# Tuning a minibinder against a DUF5063 protein

The target was a DUF5063 domain-containing protein from Bacteroidia, and the starting design was a 93-residue minibinder.

Target: MKEQDSEHIAFSKAAIEFAAVANEYCNFIEGQQQYPLKAFLSTLQKLLPLLYLKTSMLPPIDDENAETPEKYLSEVDYNFLLGKLNNKLGQHDTFLEVFDQAMQFSETSVEQSISENLCDIYQDLKDFIFVYRMGTTELMNDALWECKNNFEEFWGQKLVNVLRAIHSLVYSEALNEEQTTDPRQKNKKGNNWVSKHFRNQESNEEFSDNDL

Starting design: DDDDDDDDDSEIFELIFELIAEIEKQGGIPSIPYIFKKSDKGEIIAELIAAMSPEQKEKFEKEILKKTREALRKGDSVSLLLLAQVLDLVRSS

A model of the two together, with the target as the first chain:
Amino acid sequence: MKEQDSEHIAFSKAAIEFAAVANEYCNFIEGQQQYPLKAFLSTLQKLLPLLYLKTSMLPPIDDENAETPEKYLSEVDYNFLLGKLNNKLGQHDTFLEVFDQAMQFSETSVEQSISENLCDIYQDLKDFIFVYRMGTTELMNDALWECKNNFEEFWGQKLVNVLRAIHSLVYSEALNEEQTTDPRQKNKKGNNWVSKHFRNQESNEEFSDNDL
Amino acid sequence: DDDDDDDDDSEIFELIFELIAEIEKQGGIPSIPYIFKKSDKGEIIAELIAAMSPEQKEKFEKEILKKTREALRKGDSVSLLLLAQVLDLVRSS
């Protein structure tokens, strides 16, 4: 390994931690079928703030990207995942965005989709991880810059909006109709730290919340 | 490549892999910095690093970054987060 790599910002503690959390977000979204809706949302409630924190802690990355990093996620893959998440969320997928009242007396709310916002975040993080885990140090740097820029311009706000919607669902009784969880759909491949940790917490909460 | 020096580093990596196993049992990513700092193994790792010469730290940092790239290729987020803590400790000691 070259000495320049050891001092490069792409290998800072903050960058490595961000990449790990981004990878876990992507794995969790890809593995969504392993969780009933309530467990899925409860886990996101914890994972999204962590992702926001780690992204916001990235140091300034000064390199202007003259070469756009290679995109990984195809439109077909995006739409397939979107369809799966839309089906999982069902009637709970839509929420109204709260507008900034800088606009006069406009009370127009924009309808938003939890599944679409989650997929938009996923798309950016998946493109990032593809380059970061396989690229040269310079490509890793460019990927960090683009992902942080997109966080600031686009998906950071999407994350906050989705977290607000998820909070309302998790702490309301709206999910009480989700009683038909097939026990045979237990996760056989979700042994990463995120799924294991948050699923254990959900199992304890489920016993408490599902008191008949 | 100086493969003979890898034996001096092997105790720390052994402790790292043991911590990975413990983390899979106990917690998630938010807990890893806390688990590292509070564990007996984390304390031993810190003492071993503190005893290193500047030349030993530089060599060890290269090995940590090599393991970091390996963990990245595997998508092993627990290893990545733990290696980030160890890397920070080497750089700050």

The binder sat on the target mainly through helices 4 and 5. From helix 4, Leu65, Thr68 and Arg69 covered the target's Ser6, Phe11 and Ile16, while Leu72 reached its Tyr132 and Arg133. Helix 5 followed a target helix from Lys13 to Glu24, with binder Asp88 forming a salt bridge to Lys13.

All structures and binding effects here came from computation, not measurement. Each mutant was built on the incumbent, the best design so far, and compared with it. Mutations always refer to the binder.

## 1. L48I and L87F

Leu48 had no lasting target contact, and Leu87 only grazed the target's Phe11 and Ile16. Predicted binding went down.

Ile48 stayed clear, while Phe87 rested against the target's Ser6 and Ile16. Binder Arg69 lost its hydrogen bond to the Gly135 backbone, so the larger ring may have disturbed the nearby fit.

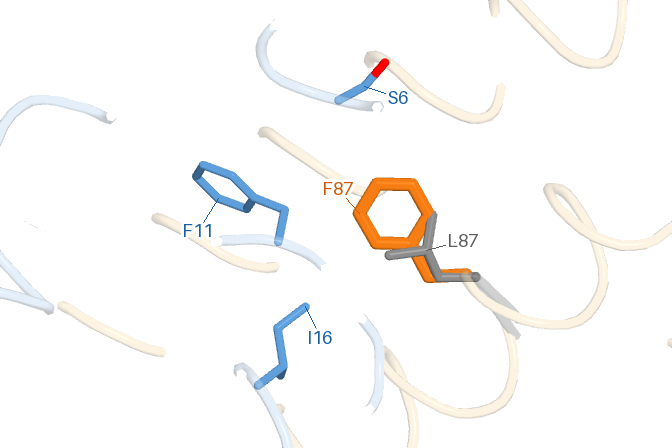
L87F beside target Ser6, Phe11 and Ile16, with the old side chain gray, the new one orange and target residues blue. Dashes in these pictures mark polar contacts in a single prediction; the description keeps to bonds found in a majority of the models.

## 2. E61Q and L72V

Glu61 brushed the target's Ser6. Leu72 lay against Tyr132 and Arg133, hydrogen-bonding to the latter through its own backbone. Following these mutations, the target was predicted to be bound far worse than by the incumbent.

No reliable binding arrangement emerged. Valine may be too short to stand in for leucine, and its early branching suits a helix less well.

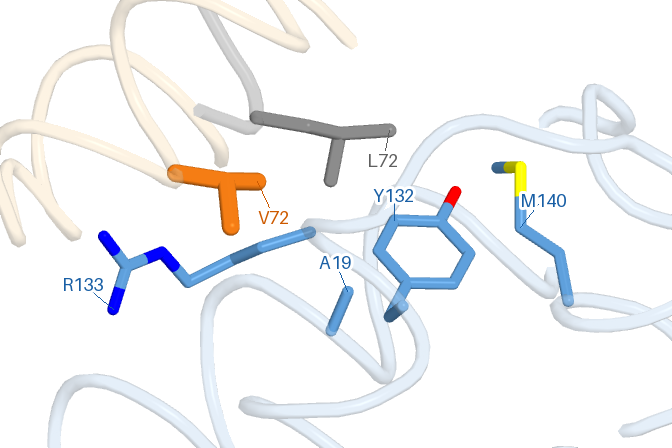
L72V with target Ala19, Tyr132, Arg133 and Met140.

## 3. G28L and L72Q

Gly28 sat in a loop off the interface, and Leu72 met the target's Tyr132 and Arg133. With both mutations in place, modelled engagement was far weaker.

Again the binder could not be placed with confidence. Glutamine's polar amide may suit this patch poorly, though losing a flexible loop glycine could also have hurt.

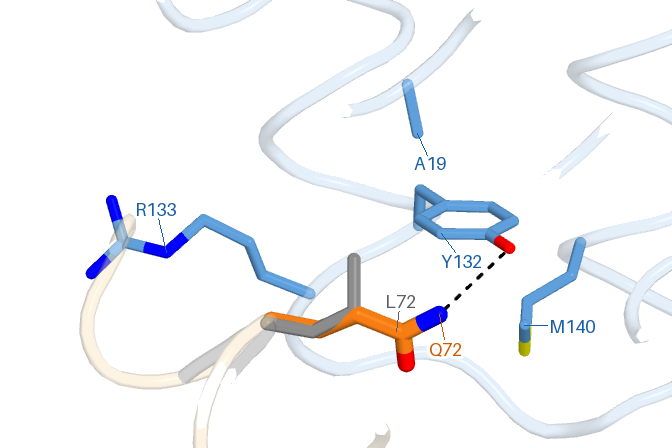
L72Q with target Ala19, Tyr132, Arg133 and Met140.

## 4. T68V and S77N

Thr68 touched the target's Ile16, while Ser77 hydrogen-bonded to Asn23, Glu24 and the Ala20 backbone. Predicted binding went up, and this mutant became the incumbent.

Val68 contacted Phe11 as well as Ile16, with a methyl replacing a hydroxyl in greasy surroundings. Asn77 kept the bonds to Asn23 and Glu24 and nestled against Asn23, although the Ala20 bond and one from binder Gly75 disappeared. Either mutation, or both, could explain the gain.

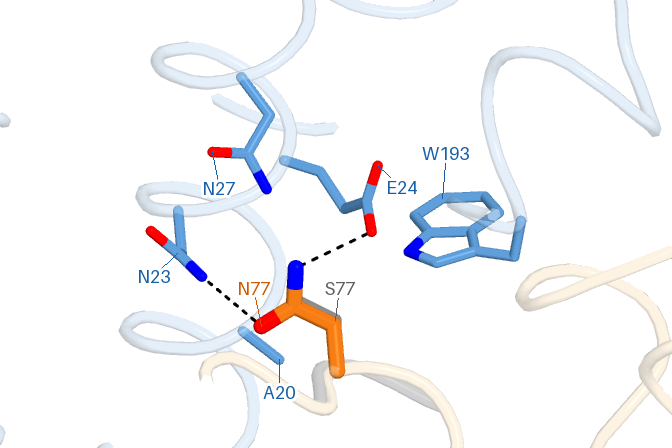
S77N with target Ala20, Asn23, Glu24 and Asn27.

## 5. E61D and Q85G

Glu61 now leaned on the target's Ser6, and Gln85 hydrogen-bonded to Glu17. Following the change, the target was expected to be bound about as well as by the incumbent, which stayed.

Asp61 scarcely reached Ser6 and Gly85 lost the bond, while binder Ala84 picked up Lys13. Both weakened contacts were apparently dispensable.

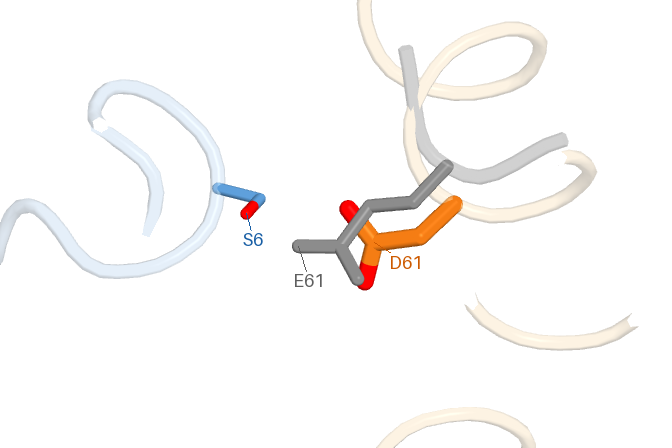
E61D beside target Ser6.

## 6. L65M and R91D

Leu65 covered the target's Ser6 and Phe11, and Arg91 hydrogen-bonded to the backbone of both. With these mutations in place, predicted engagement was far poorer.

The binder moved, Met65 kept only Phe11, and Asp91 let go. Aspartate is short and cannot donate hydrogen bonds to backbone carbonyls as arginine does, a plausible cause of the loss.

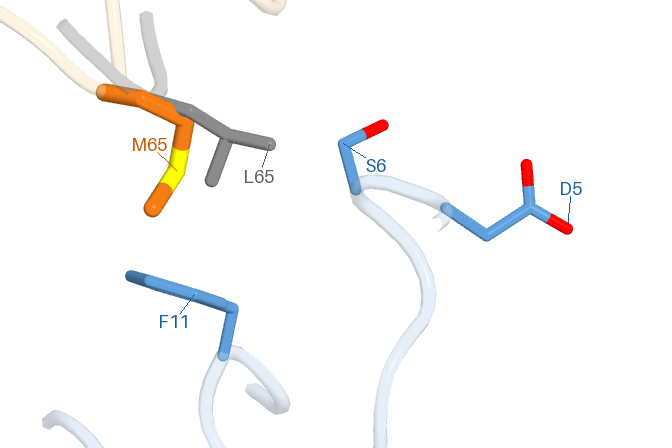
L65M with target Asp5, Ser6 and Phe11.

## 7. G27Y and L81R

Gly27 made no regular contact, while Leu81 lay across the target's Glu17 and Ala20. Computed binding fell sharply.

Tyr27 found no partner. Arg81 kept Ala20 and traded Glu17 for a salt bridge with the target's Glu24. An exposed charge pair may be poor compensation for leucine's snug fit, though the loop mutation could share the blame.

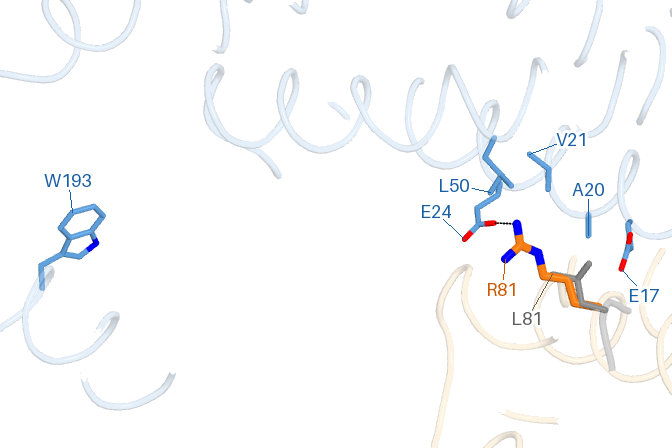
L81R with target Glu17, Ala20 and Glu24.

## 8. P30K and L72K

Pro30 had no stable contact, and Leu72 still met the target's Tyr132 and Arg133. Following these mutations, predicted binding matched the incumbent's, so neither was kept.

Lys30 skimmed the target's Thr43, Lys46 and Leu50. Lys72 lay against Phe11, Tyr132 and Met140 and hydrogen-bonded to the backbone of Tyr132 and Arg133, while binder Arg69 lost its bond to Thr137. Lysine's long hydrocarbon stem may replace leucine in a way that valine and glutamine could not.

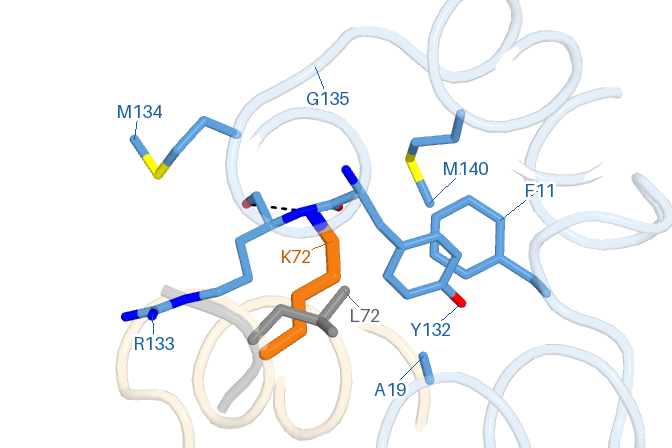
L72K with target Phe11, Tyr132, Arg133 and Met140.

## 9. R73D and R91L

Arg73 touched the target's Met134 and made a backbone hydrogen bond to Arg133, while Arg91 held the Ser6 and Phe11 backbone. With both replaced, modelled engagement was far worse.

Asp73 kept its bond but lost Met134, and Leu91 detached. The binder settled differently, without Arg69's bond to Thr137. Removing two arginines probably loosened separate parts of the interface.

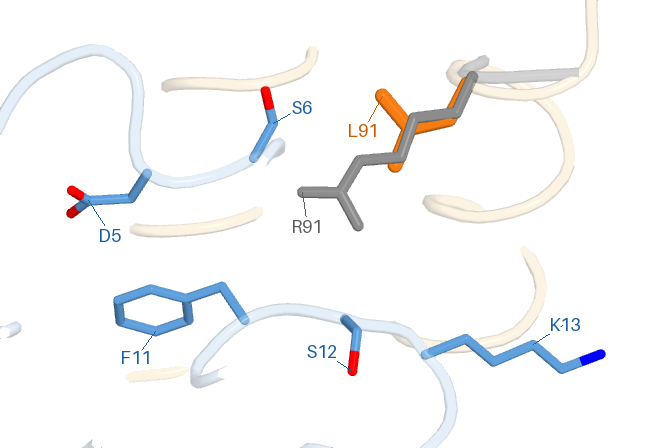
R91L with target Ser6, Phe11, Ser12 and Lys13.

## 10. I29V and I32P

Ile29 touched the target's Glu24, and Ile32 was off the interface. Predicted binding stayed put, as did the incumbent.

Neither new residue held the target, and binder Leu65 slipped off Ser6 as Ala84 gained Lys13. Ile29's contact seemed to matter little.

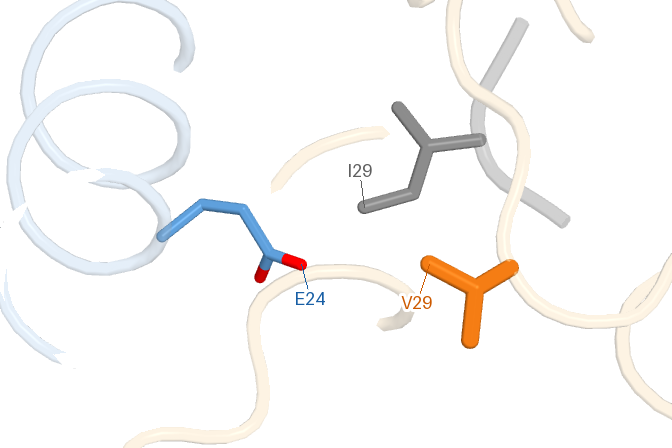
I29V near target Glu24, with the old binder overlaid on the new pose.

## 11. E24S and R91L

The binder's own Glu24 had no persistent contact, whereas Arg91 bonded to the target's Ser6 and Phe11 backbone. Following these mutations, the target was predicted to be bound worse than by the incumbent.

Neither replacement engaged the target. With position 24 off the interface, the likelier culprit was Leu91, whose side chain cannot hydrogen-bond.

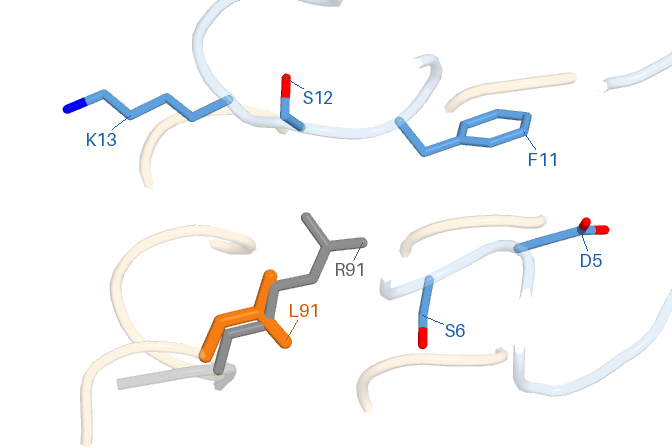
R91L with target Asp5, Ser6, Phe11 and Ser12.

## 12. L81K and R91L

Leu81 rested on the target's Glu17 and Ala20, and Arg91 tethered the Ser6 and Phe11 backbone. With these mutations in place, predicted engagement was far weaker.

The model gave no trustworthy placement. The drop exceeded that of the previous R91L mutant, suggesting that a charge at 81 added to the damage.

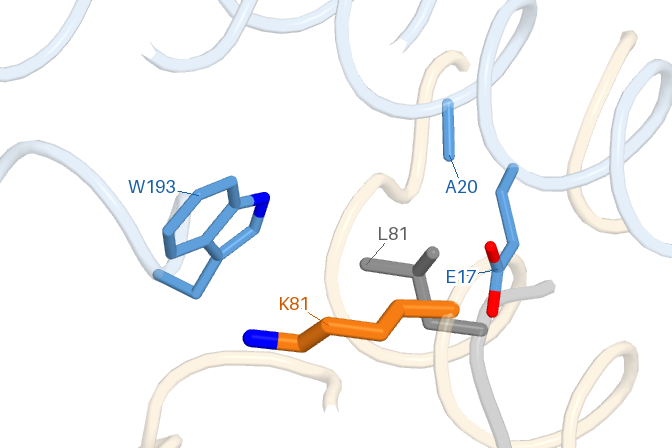
L81K near target Glu17 and Ala20, with the mutant overlaid on the earlier design's pose.

## 13. G27K and E61Q

Gly27 was out of contact, and Glu61 sat against the target's Ser6. Computed binding held level, and the incumbent remained.

Lys27 stayed free, while Gln61 added a hydrogen bond to the Ser6 backbone without evident benefit. That E61Q was tolerated here points toward L72V as the problem in mutant 2.

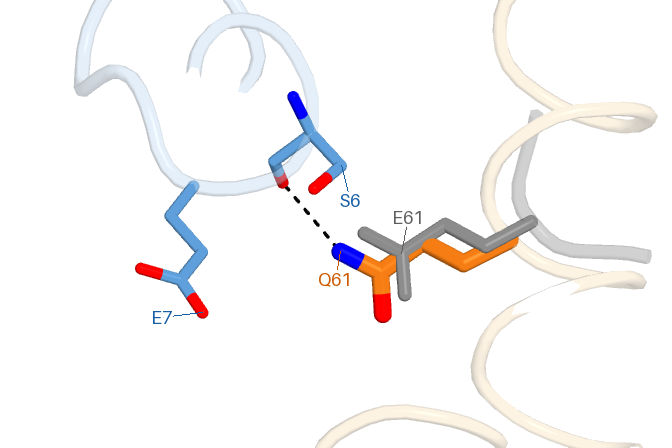
E61Q with target Ser6 and Glu7.

## 14. G27A and I29V

Of these loop residues, only Ile29 contacted the target, at Glu24. Following the change, expected binding was on a par with the incumbent's, and both mutations were dropped.

Neither Ala27 nor Val29 maintained a contact, again suggesting that Ile29 could be trimmed cheaply.

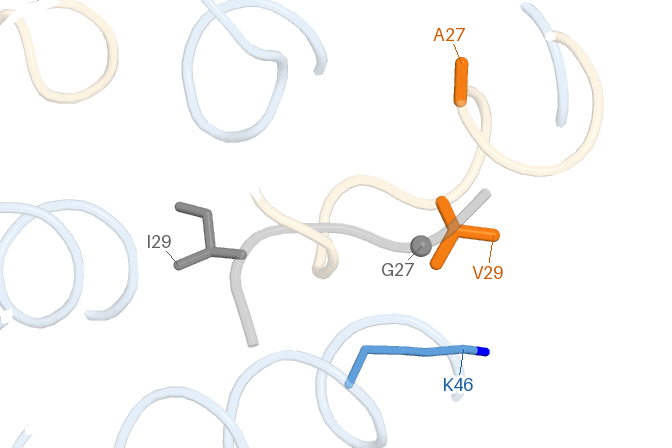
I29V and G27A with target Lys46, the old binder overlaid on the new pose.

## 15. I29S and N77H

Ile29 touched the target's Glu24, and Asn77 hydrogen-bonded to Asn23 and Glu24. With both mutations in place, modelled engagement was far poorer.

Ser29 only grazed Glu24. His77 lay against Ala20 and Glu24 but made neither hydrogen bond, and binder Arg73 lost its bond to Arg133. The rigid ring probably could not reproduce asparagine's geometry.

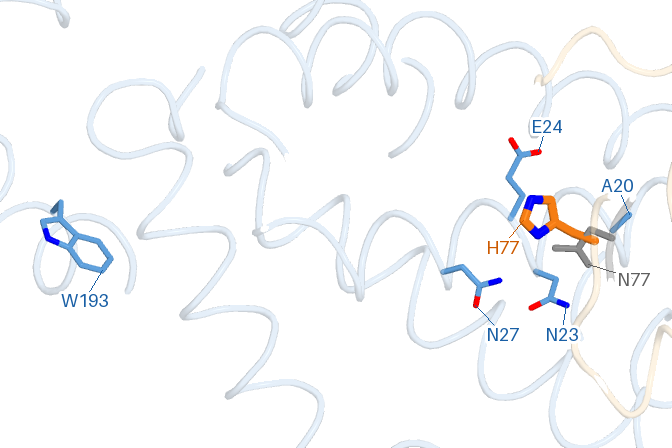
N77H with target Ala20, Asn23, Glu24 and Asn27.

## 16. P30S and N77K

Pro30 was unengaged, while Asn77 fitted against the target's Ala20, Asn23 and Glu24. Predicted binding dropped steeply.

Ser30 caught the target's terminal Leu212. Lys77 formed a salt bridge with Glu24 but abandoned Ala20 and Asn23. This site seemed to prefer a compact hydrogen-bonding group to a long, charged one.

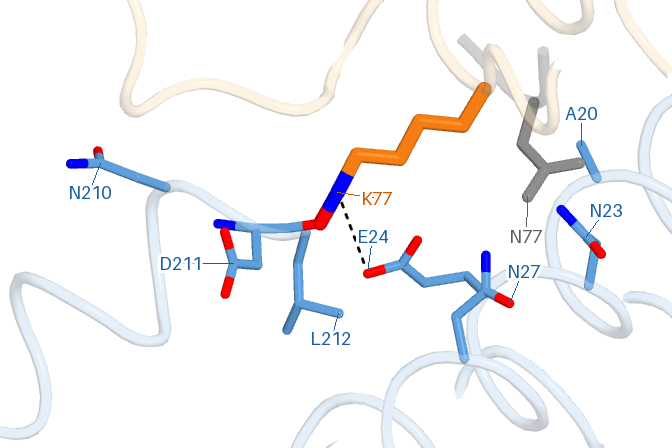
N77K with target Ala20, Asn23, Glu24 and Leu212.

## 17. P30F and L65V

Pro30 offered no lasting contact, and Leu65 covered the target's Ser6 and Phe11. Following these mutations, the target was predicted to be bound far better, making this the new incumbent.

The binder repositioned, and Phe30 settled against the target's Thr43, Lys46, Leu47 and Leu50. Val65 kept both its partners, and binder Ala84 gained Lys13. Burying an aromatic ring on this largely nonpolar patch is the likeliest explanation, although the smaller Val65 may have helped the fit.

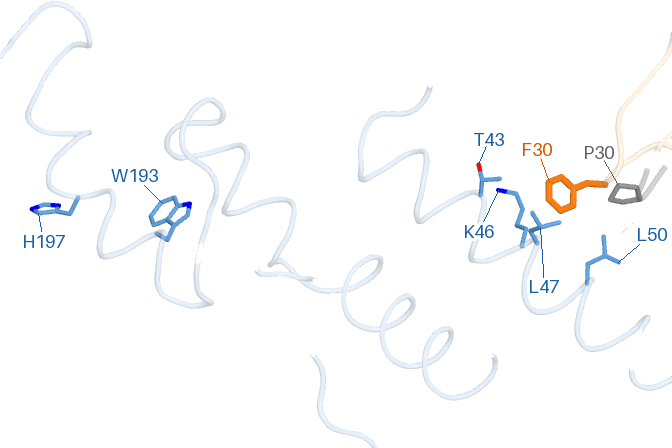
P30F with target Thr43, Lys46, Leu47 and Leu50.

## 18. L81F and R91Q

Leu81 lay on the target's Glu17 and Ala20, and Arg91 bonded to the Ser6 and Phe11 backbone. With these mutations in place, predicted engagement was worse than the incumbent's.

Phe81 additionally reached Val21 and Lys54, but Gln91 kept only the Ser6 bond. The wider contact apparently did not make up for losing arginine.

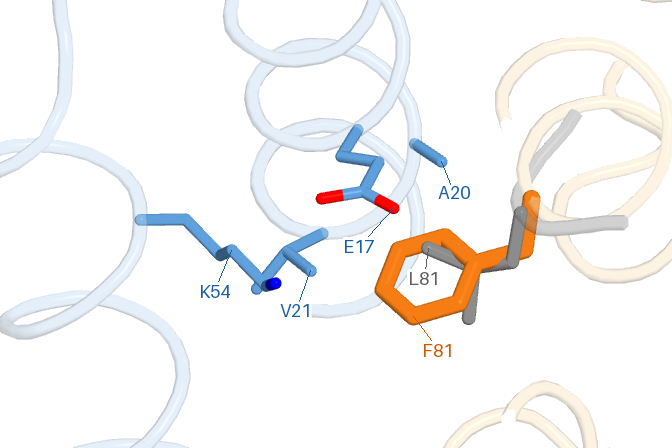
L81F with target Glu17, Ala20, Val21 and Lys54.

## The final design

Mutant 17 was the best overall, carrying P30F, L65V, T68V and S77N. It had a confidently modelled interface and was predicted to bind far better than the start.

Final design: DDDDDDDDDSEIFELIFELIAEIEKQGGIFSIPYIFKKSDKGEIIAELIAAMSPEQKEKFEKEIVKKVREALRKGDNVSLLLLAQVLDLVRSS

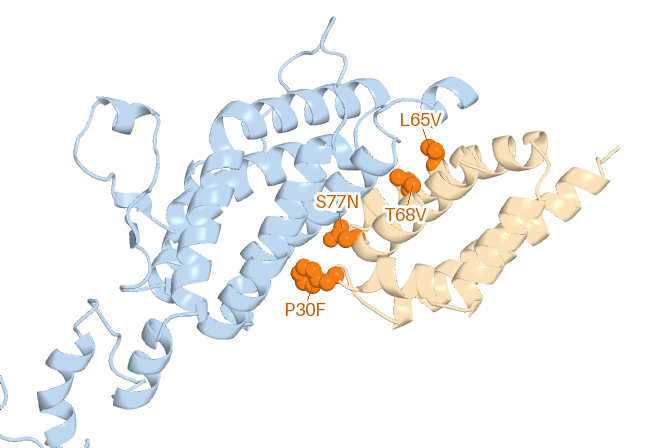
The final complex, with the target pale blue, the binder pale orange and side chains that differ from the start as orange spheres.

## What this target wants

The predictions favored nonpolar side chains at several sites: binder Phe30 on the target's Thr43–Leu50 patch, Val65 and Val68 around Phe11, and Leu80 and Leu81 around Ala20. Position 72, beside the target's Tyr132, appeared to need a long greasy stem, from leucine or lysine.

They also favored specific polar partners: a compact Asn77 for the target's Asn23 and Glu24, and Arg91 for the Ser6 and Phe11 backbone. Binder Arg69 and Asp88 kept their polar contacts but were never mutated, while positions 61 and 85 looked forgiving.

Because mutations came in pairs, individual blame remains an inference. Still, the predictions argued against replacing Arg91, against histidine or lysine at 77, against valine or glutamine at 72, and against positive charge at 81. New salt bridges to the target's Glu24 did not rescue mutants that had given up a close fit.